A glutamate in a short loop between two strands sits at the centre of this site on an SHSP (small heat shock protein) domain-containing protein from Acidobacteriota. Both chains of the starting binder, an antibody Fv, form hydrogen bonds to it. Nothing here is measured in the lab: all structures and effects are computed predictions.

Target sequence: MAFARWDPIRDLLAIQQRLAQFAPGPTGWVPPVDLHETAEQYILIAEVPGLQRDDLEIRLHDGHLVLSGVRREPPVACEQYHRIERGHGSFSRTFHLPLPVDADRIVADLRDGVLTISCPKSDSVSRRIQVK

Starting design: VH: DVQLQESGPSLVKPSQTLSLTCSVTGDSITRGHWSWIRKFPGNRLEYMGYVNYEGYTSYNPSLKSRISITRDTSKNQYYLDLNSVTTEDTATYYCANTLRGYWGQGTLVTVSA VL: DIVLTQSPATLSVTPGNSVSLSCRASQSVLIVLHWYQQKSHESPRLLIKYADVRMSGIPSRFSGSGSGTDFTLSINSVETEDFGMYFCQQSNIYGTTFGGGTKLEIK

A model of the two together, with the target as the first chain:
């Protein structure tokens, strides 16, 4: 029979998780993000190590790019922690795009833990309004 | 109809500054991005940089120490200054709005002693 | 910098035949890849933007395809006015670059 010693760090983490149930939001992970602009597009680059496409959602709403997702806790069966620095939980980041973009041509690529979102600009900035 | 027209000297001596003007009609340079692009002998195109709708600039890193792009919104013109030119800067220079597909006619600038 | 490699360097074709021109990027440019035509003594003319969006006024015999690193400009039933240079272009956070071009000439 394996006897596991009482582990105060493990108990503290369990308490932290129970307290997080009563506070809205996660314990504090949001991806680092850069937003760039070229003549032809906006480019968003997010560091999202360990996330899969199913963990991420990208929406365009009223000229704002919304990146949301979840960083899940790893299913770790260890009995002792020595250092815990990784955050987890749901996140949402919103970015204003000053010029119009073509929503139908927004493309995202997830590679090596880096998400790249390309938002091509629209050339329909002037709209002719019919006068009746 | 949007028209872009390059103007400036066709001959520049080495070590001098190449200065060109792009005159824009039919659209305002306070909208979008306004670029300089050059074509070398042998059909190689090089993007040089732009000035945008707020007056911010972006330059090709290979030119960053020598290039300046400025604008005058009251004249609806934007400008290229390329310092310390050499014969390798001999090219046809275009002003352009690449997103909208507007290009000037191009102007050949020869750098020669 | 992203290098755009166009092939072939020269393409000889009889009018009426169809051709495909290749542009390969050294790293992904997603869909932000544009095609230009330039005839002798003319300015570049934007044909296709964002890989497959044909510009207004461009004949339907021109079409673009591809994404990521591999892109193709197709010309169905080449006409005599189609001869000239064709360039691809991309823009990303590392800058804007052009391909070396493909010369389309009469066979």
């Amino acid at each position: 029979m394996a006897f596991a010693r009482w582990d105060p760090i493990r108990d503290l983490l369990a308490i932290q998780q129970r307290l997080a149930q009563f506070a809205p939001g996660p314990t504090g992970w949001v991806p680092p993000v850069d937003l760039h602009e070229t003549a032809e597009q906006y480019i968003l680059i997010a560091e999202v190590p360990g996330l899969q496409r199913d963990d991420l959602e990208i929406r365009l709403h009223d000229g704002h790019l919304v990146l949301s997702g979840v960083r899940r806790e790893p299913p770790v069966a260890c009995e002792q922690y020595h250092r815990i620095e990784r955050g987890h939980g749901s996140f949402s980041r919103t970015f204003h795009l000053p010029l119009p973009v073509d929503a139908d041509r927004i493309v995202a690529d997830l590679r090596d833990g880096v998400l790249t979102i390309s938002c091509p600009k629209s050339d329909s900035v002037s709209r002719r309004i019919q006068v009746k | 109809d949007v028209q872009l027209q390059e103007s400036g000297p066709s001959l520049v001596k080495p070590s001098q500054t190449l200065s060109l003007t792009c005159s824009v009609t039919g659209d305002s340079i306070t909208r979008g991005h306004w670029s300089w692009i050059r074509k070398f002998p042998g059909n190689r195109l090089e993007y040089m940089g732009y000035v945008n709708y707020e007056g911010y600039t972006s330059y090709n890193p290979s030119l960053k120490s020598r290039i300046s792009i400025t604008r005058d919104t009251s004249k609806n013109q934007y400008y290229l200054d390329l310092n310390s030119v050499t014969t390798e800067d001999t090219a046809t220079y275009y002003c352009a709005n690449t997103l909208r597909g507007y290009w000037g006619q191009g102007t050949l600038v020869t750098v020669s002693a | 910098d992203i290098v755009l490699t166009q092939s072939p360097a020269t393409l000889s074709v009889t009018p009426g035949n169809s051709v495909s021109l290749s542009c390969r990027a050294s790293q992904s440019v997603l869909i932000v890849l544009h095609w230009y035509q330039q005839k002798s003594h003319e300015s570049p003319r934007l044909l296709i933007k964002y890989a497959d969006v044909r510009m207004s006024g461009i004949p339907s015999r021109f079409s673009g395809s591809g994404s990521g690193t591999d892109f193709t400009l197709s010309i169905n039933s080449v006409e005599t006015e189609d001869f000239g240079m064709y360039f691809c272009q991309q823009s990303n956070i590392y800058g804007t670059t052009f391909g070396g071009g493909t010369k389309l000439e009469i066979k």

Numbering is sequential along each chain and follows no antibody scheme; the central glutamate is target E40. Each mutant is built on and compared with the reference, the best design so far, initially the starting Fv.

## Mutant 1

Heavy-chain L99D places an acid in CDR-H3, where the leucine rests against target K121. Predicted binding is far worse than that of the reference. The mutant cannot be placed confidently on the target. Despite its charge, the lysine probably offers this position its hydrocarbon stem, a poor partner for aspartate.

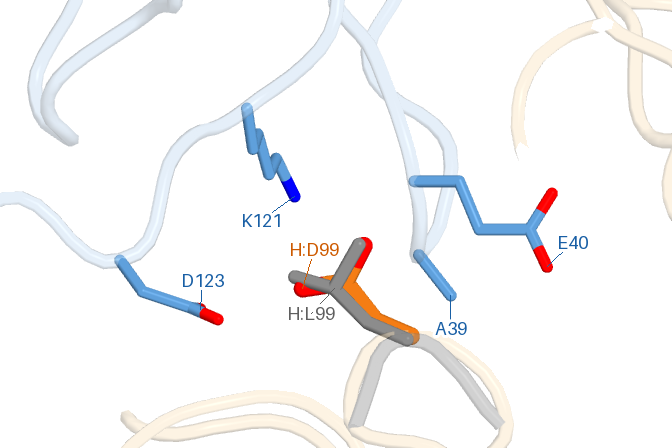
Heavy-chain L99D, with the old side chain in gray, the new one in orange and target A39, E40, K121 and D123 in blue. Dashes in these pictures mark polar contacts in a single prediction; the text counts only contacts that most of the models share.

## Mutant 2

Light-chain L30F+V32F+Q89Y introduces three aromatic rings. In CDR-L1, L30 touches target D109 and V32 touches target Q41; in CDR-L3, Q89 hydrogen-bonds to target E40. The computed verdict is improved binding, and this mutant becomes the reference.

Light-chain F30 adds target V107 and T116, F32 adds target V107, S118, C119 and P120, and Y89 lies against target E40 while preserving the hydrogen bond. Heavy-chain Y50 and light-chain S91 gain hydrogen bonds to the target's E37 backbone and T38, respectively. The rings probably fill space left open by smaller side chains, although their contributions are not separated here.

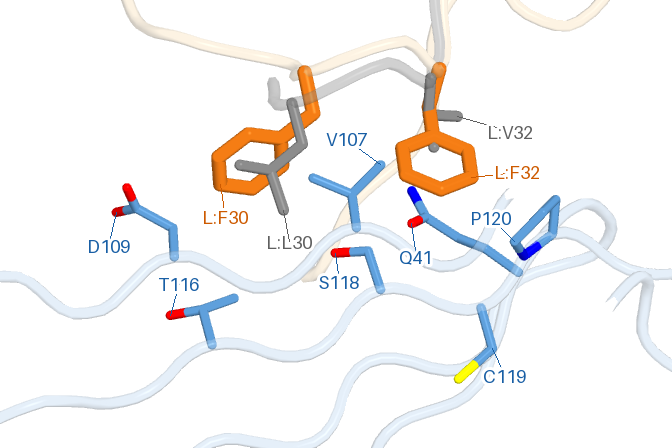
Light-chain L30F+V32F beside target Q41, V107, D109, T116, S118, C119 and P120.

## Mutant 3

Heavy-chain R31L replaces a CDR-H1 arginine that has no persistent contact with the target. With this mutation, the binder's modelled hold loosens sharply. No reliable pose emerges, and direct contacts do not explain the loss.

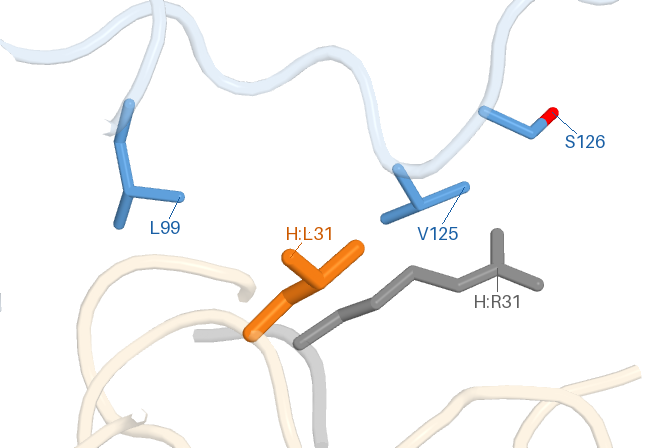
Heavy-chain R31L, laid onto the reference pose, with target L99, V125 and S126.

## Mutant 4

Heavy-chain H33M accompanies light-chain I31L+Y89R. The CDR-H1 histidine touches target E37 and A39 and hydrogen-bonds to K121, the CDR-L1 isoleucine touches target V107, and the tyrosine engages target E40. The combination is expected to bind less well than the reference.

The arginine forms a salt bridge with target E40, but the hydrogen bond to K121 disappears, as does that between light-chain S91 and target T38. Light-chain F32 also loses some packing. The new charge pair apparently fails to offset these losses, though no single mutation can be blamed.

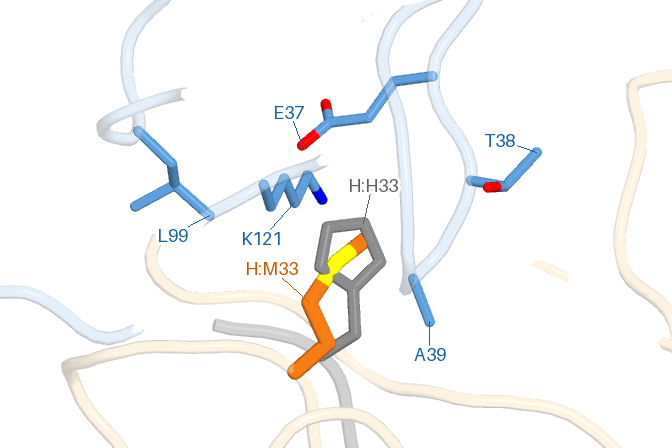
Heavy-chain H33M with target E37, T38, A39, L99 and K121.

## Mutant 5

Heavy-chain Y53N and light-chain F32L remove two rings. The CDR-H2 tyrosine hydrogen-bonds to target E37 and lies against E37, P98 and L99; the phenylalanine covers target Q41, V107 and S118 to P120. The predicted verdict is greatly worsened binding. The complex has no dependable pose, plausibly because aromatic packing is lost at one or both positions.

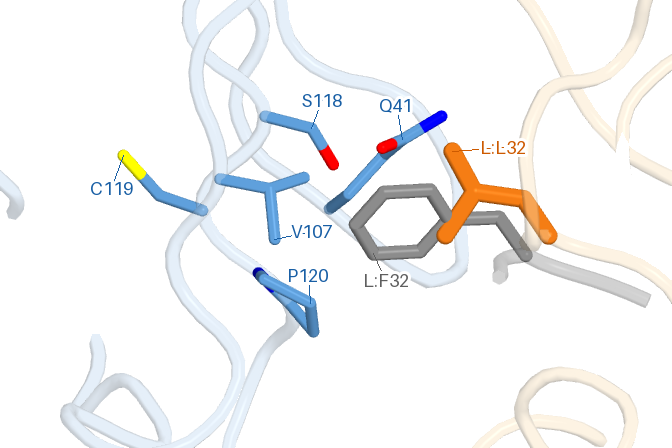
Light-chain F32L beside target Q41, V107, S118, C119 and P120.

## Mutant 6

Light-chain I31Y replaces the isoleucine resting on target V107. With tyrosine here, the predicted hold tightens, and the mutant becomes the reference. The tyrosine keeps the contact with target V107, lies along R105 and hydrogen-bonds to its backbone. This pairing of a flat ring with a polar tip probably explains the gain, even though light-chain F32 loses touch with target V107.

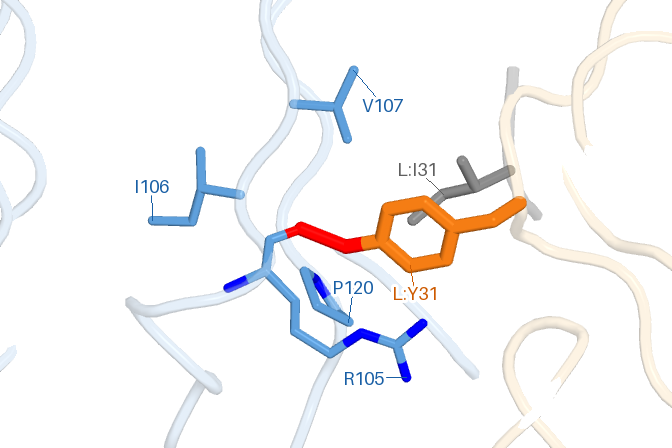
Light-chain I31Y with target R105, I106, V107 and P120.

## Mutant 7

Light-chain Y31W+R54Y changes the tyrosine engaging target R105 and V107, together with a CDR-L2 arginine that lacks a stable target contact. Computed binding falls far below that of the reference. The binder's placement becomes uncertain. Tryptophan is bulkier and has no hydroxyl, which may spoil the fit, but R54Y could also be responsible.

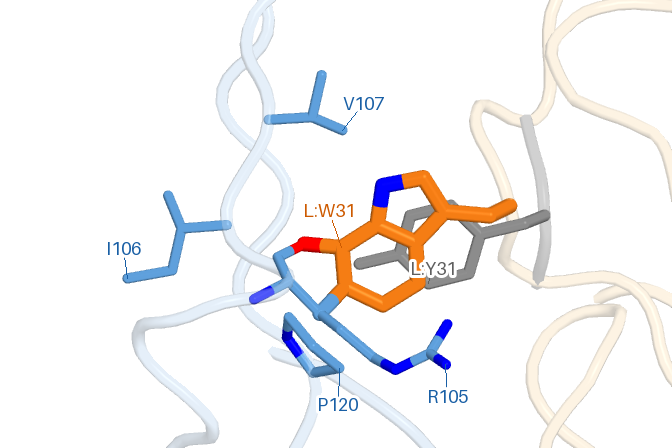
Light-chain Y31W beside target R105, I106, V107 and P120.

## Mutant 8

Heavy-chain Y53K replaces the tyrosine spanning target E37, P98 and L99. The modelled verdict is much weaker binding. Lysine touches only target P98 and forms no salt bridge with E37. A flexible, charged side chain appears unable to substitute for the ring's packing and hydrogen bond.

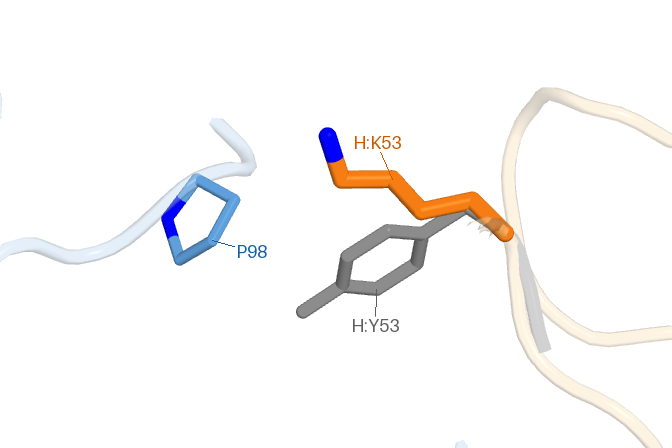
Heavy-chain Y53K near target P98, with the old binder laid onto the new pose.

## Mutant 9

Heavy-chain H33V is paired with light-chain L33V. The histidine contacts target E37, A39 and K121, whereas the CDR-L1 leucine makes no lasting target contact. With both valines, the computed hold tightens, giving a new reference.

Heavy-chain V33 touches only target A39, and light-chain V33 stays out of contact. In CDR-H2, however, Y50 now rests on target T38, N52 hydrogen-bonds to target E37, and Y53 to target Y42. The smaller heavy-chain residue may let this loop settle closer, although an indirect light-chain contribution cannot be excluded.

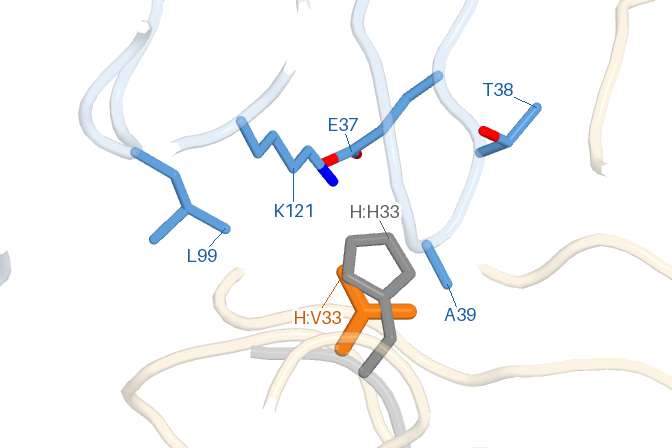
Heavy-chain H33V with target E37, T38, A39, L99 and K121.

## Mutant 10

Light-chain Y31I restores the starting residue where tyrosine engages target R105 and V107. Binding is predicted to be worse than for the reference. Isoleucine retains only target V107. Light-chain Y50 also loses its backbone hydrogen bond to target R105, and heavy-chain L99 its contact with target E40. The reversal agrees with mutant 6 and suggests that the tyrosine steadies other contacts as well.

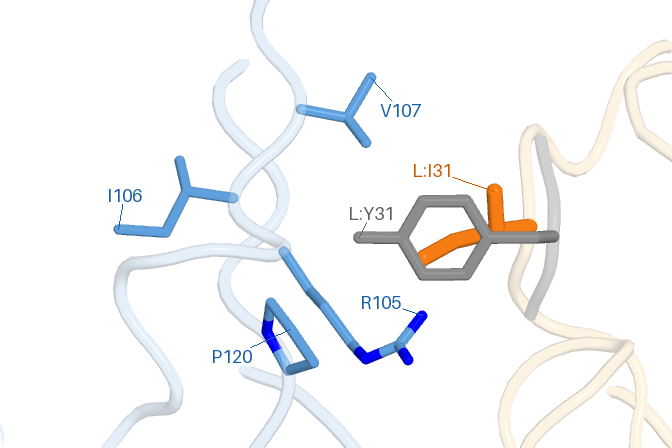
Light-chain Y31I beside target R105, I106, V107 and P120.

## Mutant 11

Heavy-chain R100K exchanges a CDR-H3 arginine that only grazes target D123 and V125. The computed verdict is essentially steady binding, and the reference is kept. Lysine makes the same marginal contacts, while heavy-chain L99 loses touch with target E40. This peripheral position seems to accept either positive side chain.

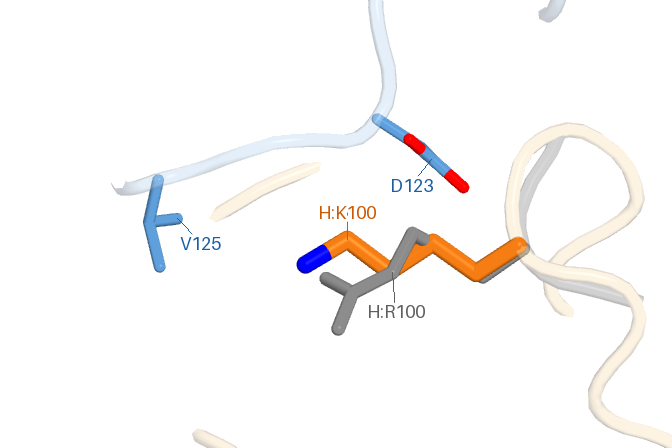
Heavy-chain R100K near target D123 and V125.

## Mutant 12

Heavy-chain L99R joins light-chain Y31I+Y89Q. The leucine lies against target E40 and K121, Y31 engages target R105 and V107, and Y89 engages target E40. With these mutations, the modelled hold loosens.

Arginine preserves the leucine's contacts and adds a salt bridge to target D123 and a hydrogen bond to the S122 backbone. The light chain, however, loses hydrogen bonds to target R105 and T38, and ring packing on E40. Because Y31I is unfavorable alone, the decline need not come from the arginine.

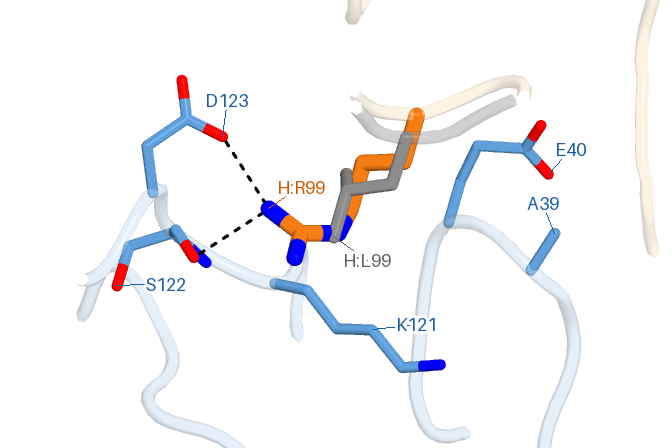
Heavy-chain L99R with target A39, E40, K121, S122 and D123.

## Mutant 13

Light-chain F32T shrinks the residue covering target Q41, S118 and P120. Its expected binding is weaker than that of the reference. Threonine merely brushes target Q41 and S118. Light-chain Y31 picks up target P120, but light-chain Y50 loses its bond to target R105. A small polar side chain probably leaves this surface underfilled.

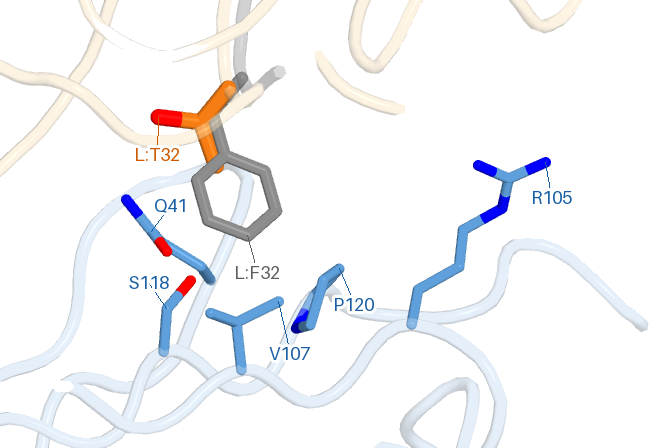
Light-chain F32T beside target Q41, R105, V107, S118 and P120.

## Mutant 14

Heavy-chain N52Y enlarges the CDR-H2 asparagine that hydrogen-bonds to target E37. The predicted verdict is far poorer binding. The tyrosine still bonds to target E37 and also lies against it, but heavy-chain Y53 loses its packing there and its bond to target Y42, while heavy-chain Y50 leaves target T38. The extra ring probably crowds its neighbours.

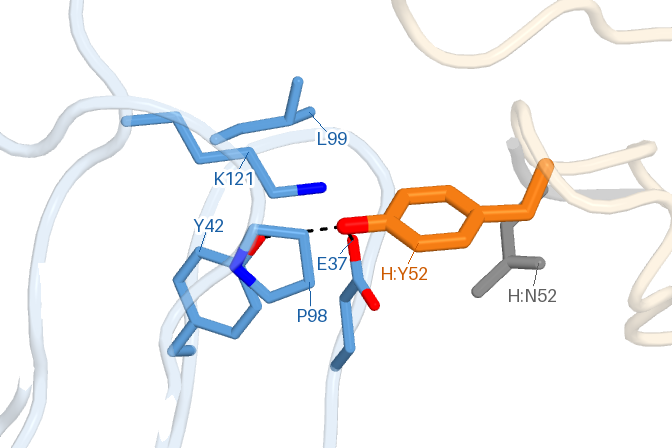
Heavy-chain N52Y with target E37, Y42, P98, L99 and K121.

## Mutant 15

Heavy-chain N52S+L99R is combined with light-chain Y89Q. The asparagine bonds to target E37, the leucine touches target E40 and K121, and the tyrosine engages target E40. With this combination, the computed hold loosens greatly.

Serine makes no stable target contact, glutamine keeps only the hydrogen bond to target E40, and arginine again pairs with target D123. Light-chain S91 loses its bond to target T38. Serine may be too short to reach target E37, but its effect is not isolated.

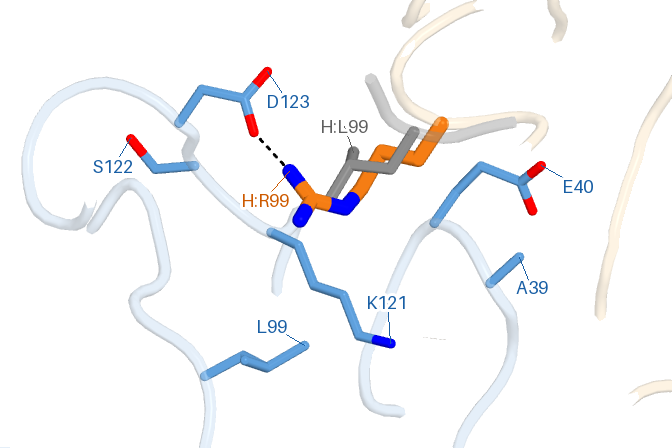
Heavy-chain L99R beside target A39, E40, L99, K121, S122 and D123.

## Final design and target preferences

The best design is mutant 9, which carries heavy-chain H33V and light-chain L30F+I31Y+V32F+L33V+Q89Y. It is predicted to bind far better than the starting Fv, with moderate confidence in the modelled interface.

Final design: VH: DVQLQESGPSLVKPSQTLSLTCSVTGDSITRGVWSWIRKFPGNRLEYMGYVNYEGYTSYNPSLKSRISITRDTSKNQYYLDLNSVTTEDTATYYCANTLRGYWGQGTLVTVSA VL: DIVLTQSPATLSVTPGNSVSLSCRASQSVFYFVHWYQQKSHESPRLLIKYADVRMSGIPSRFSGSGSGTDFTLSINSVETEDFGMYFCYQSNIYGTTFGGGTKLEIK

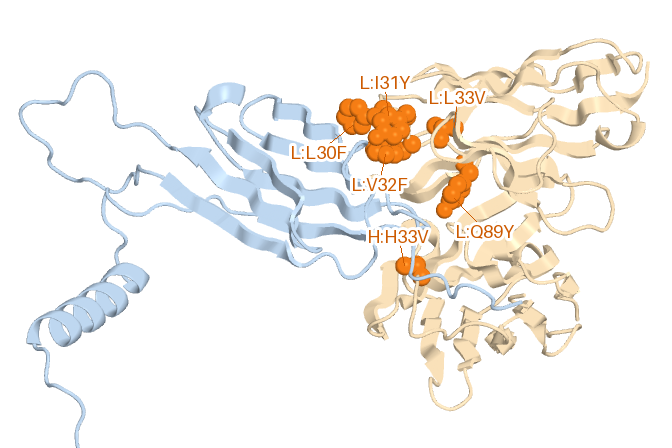
The final complex, with the target in pale blue, the binder in pale orange and side chains that differ from the start as orange spheres.

The predictions favor surrounding target E40 with hydrogen-bond donors (heavy-chain T98, light-chain Y89 and S91), with nonpolar heavy-chain L99 alongside. They favor an aromatic CDR-L1, most clearly light-chain Y31 against target R105 and V107, and light-chain F32 over target Q41, S118 and P120. Target E37 is best served by compact, polar heavy-chain N52 next to aromatic Y53. Light-chain K49 and D52 supply salt bridges to target D123 and R105, though neither is tested by mutation. Light-chain F30 and Y89 and both new valines are supported only in combinations.

The predictions disfavor aspartate at heavy-chain 99, lysine at 53, a bulky ring at 52 and leucine in place of R31, as well as isoleucine at light-chain 31 or threonine at 32. They also argue against combinations that gain a salt bridge while giving up established packing and hydrogen bonds.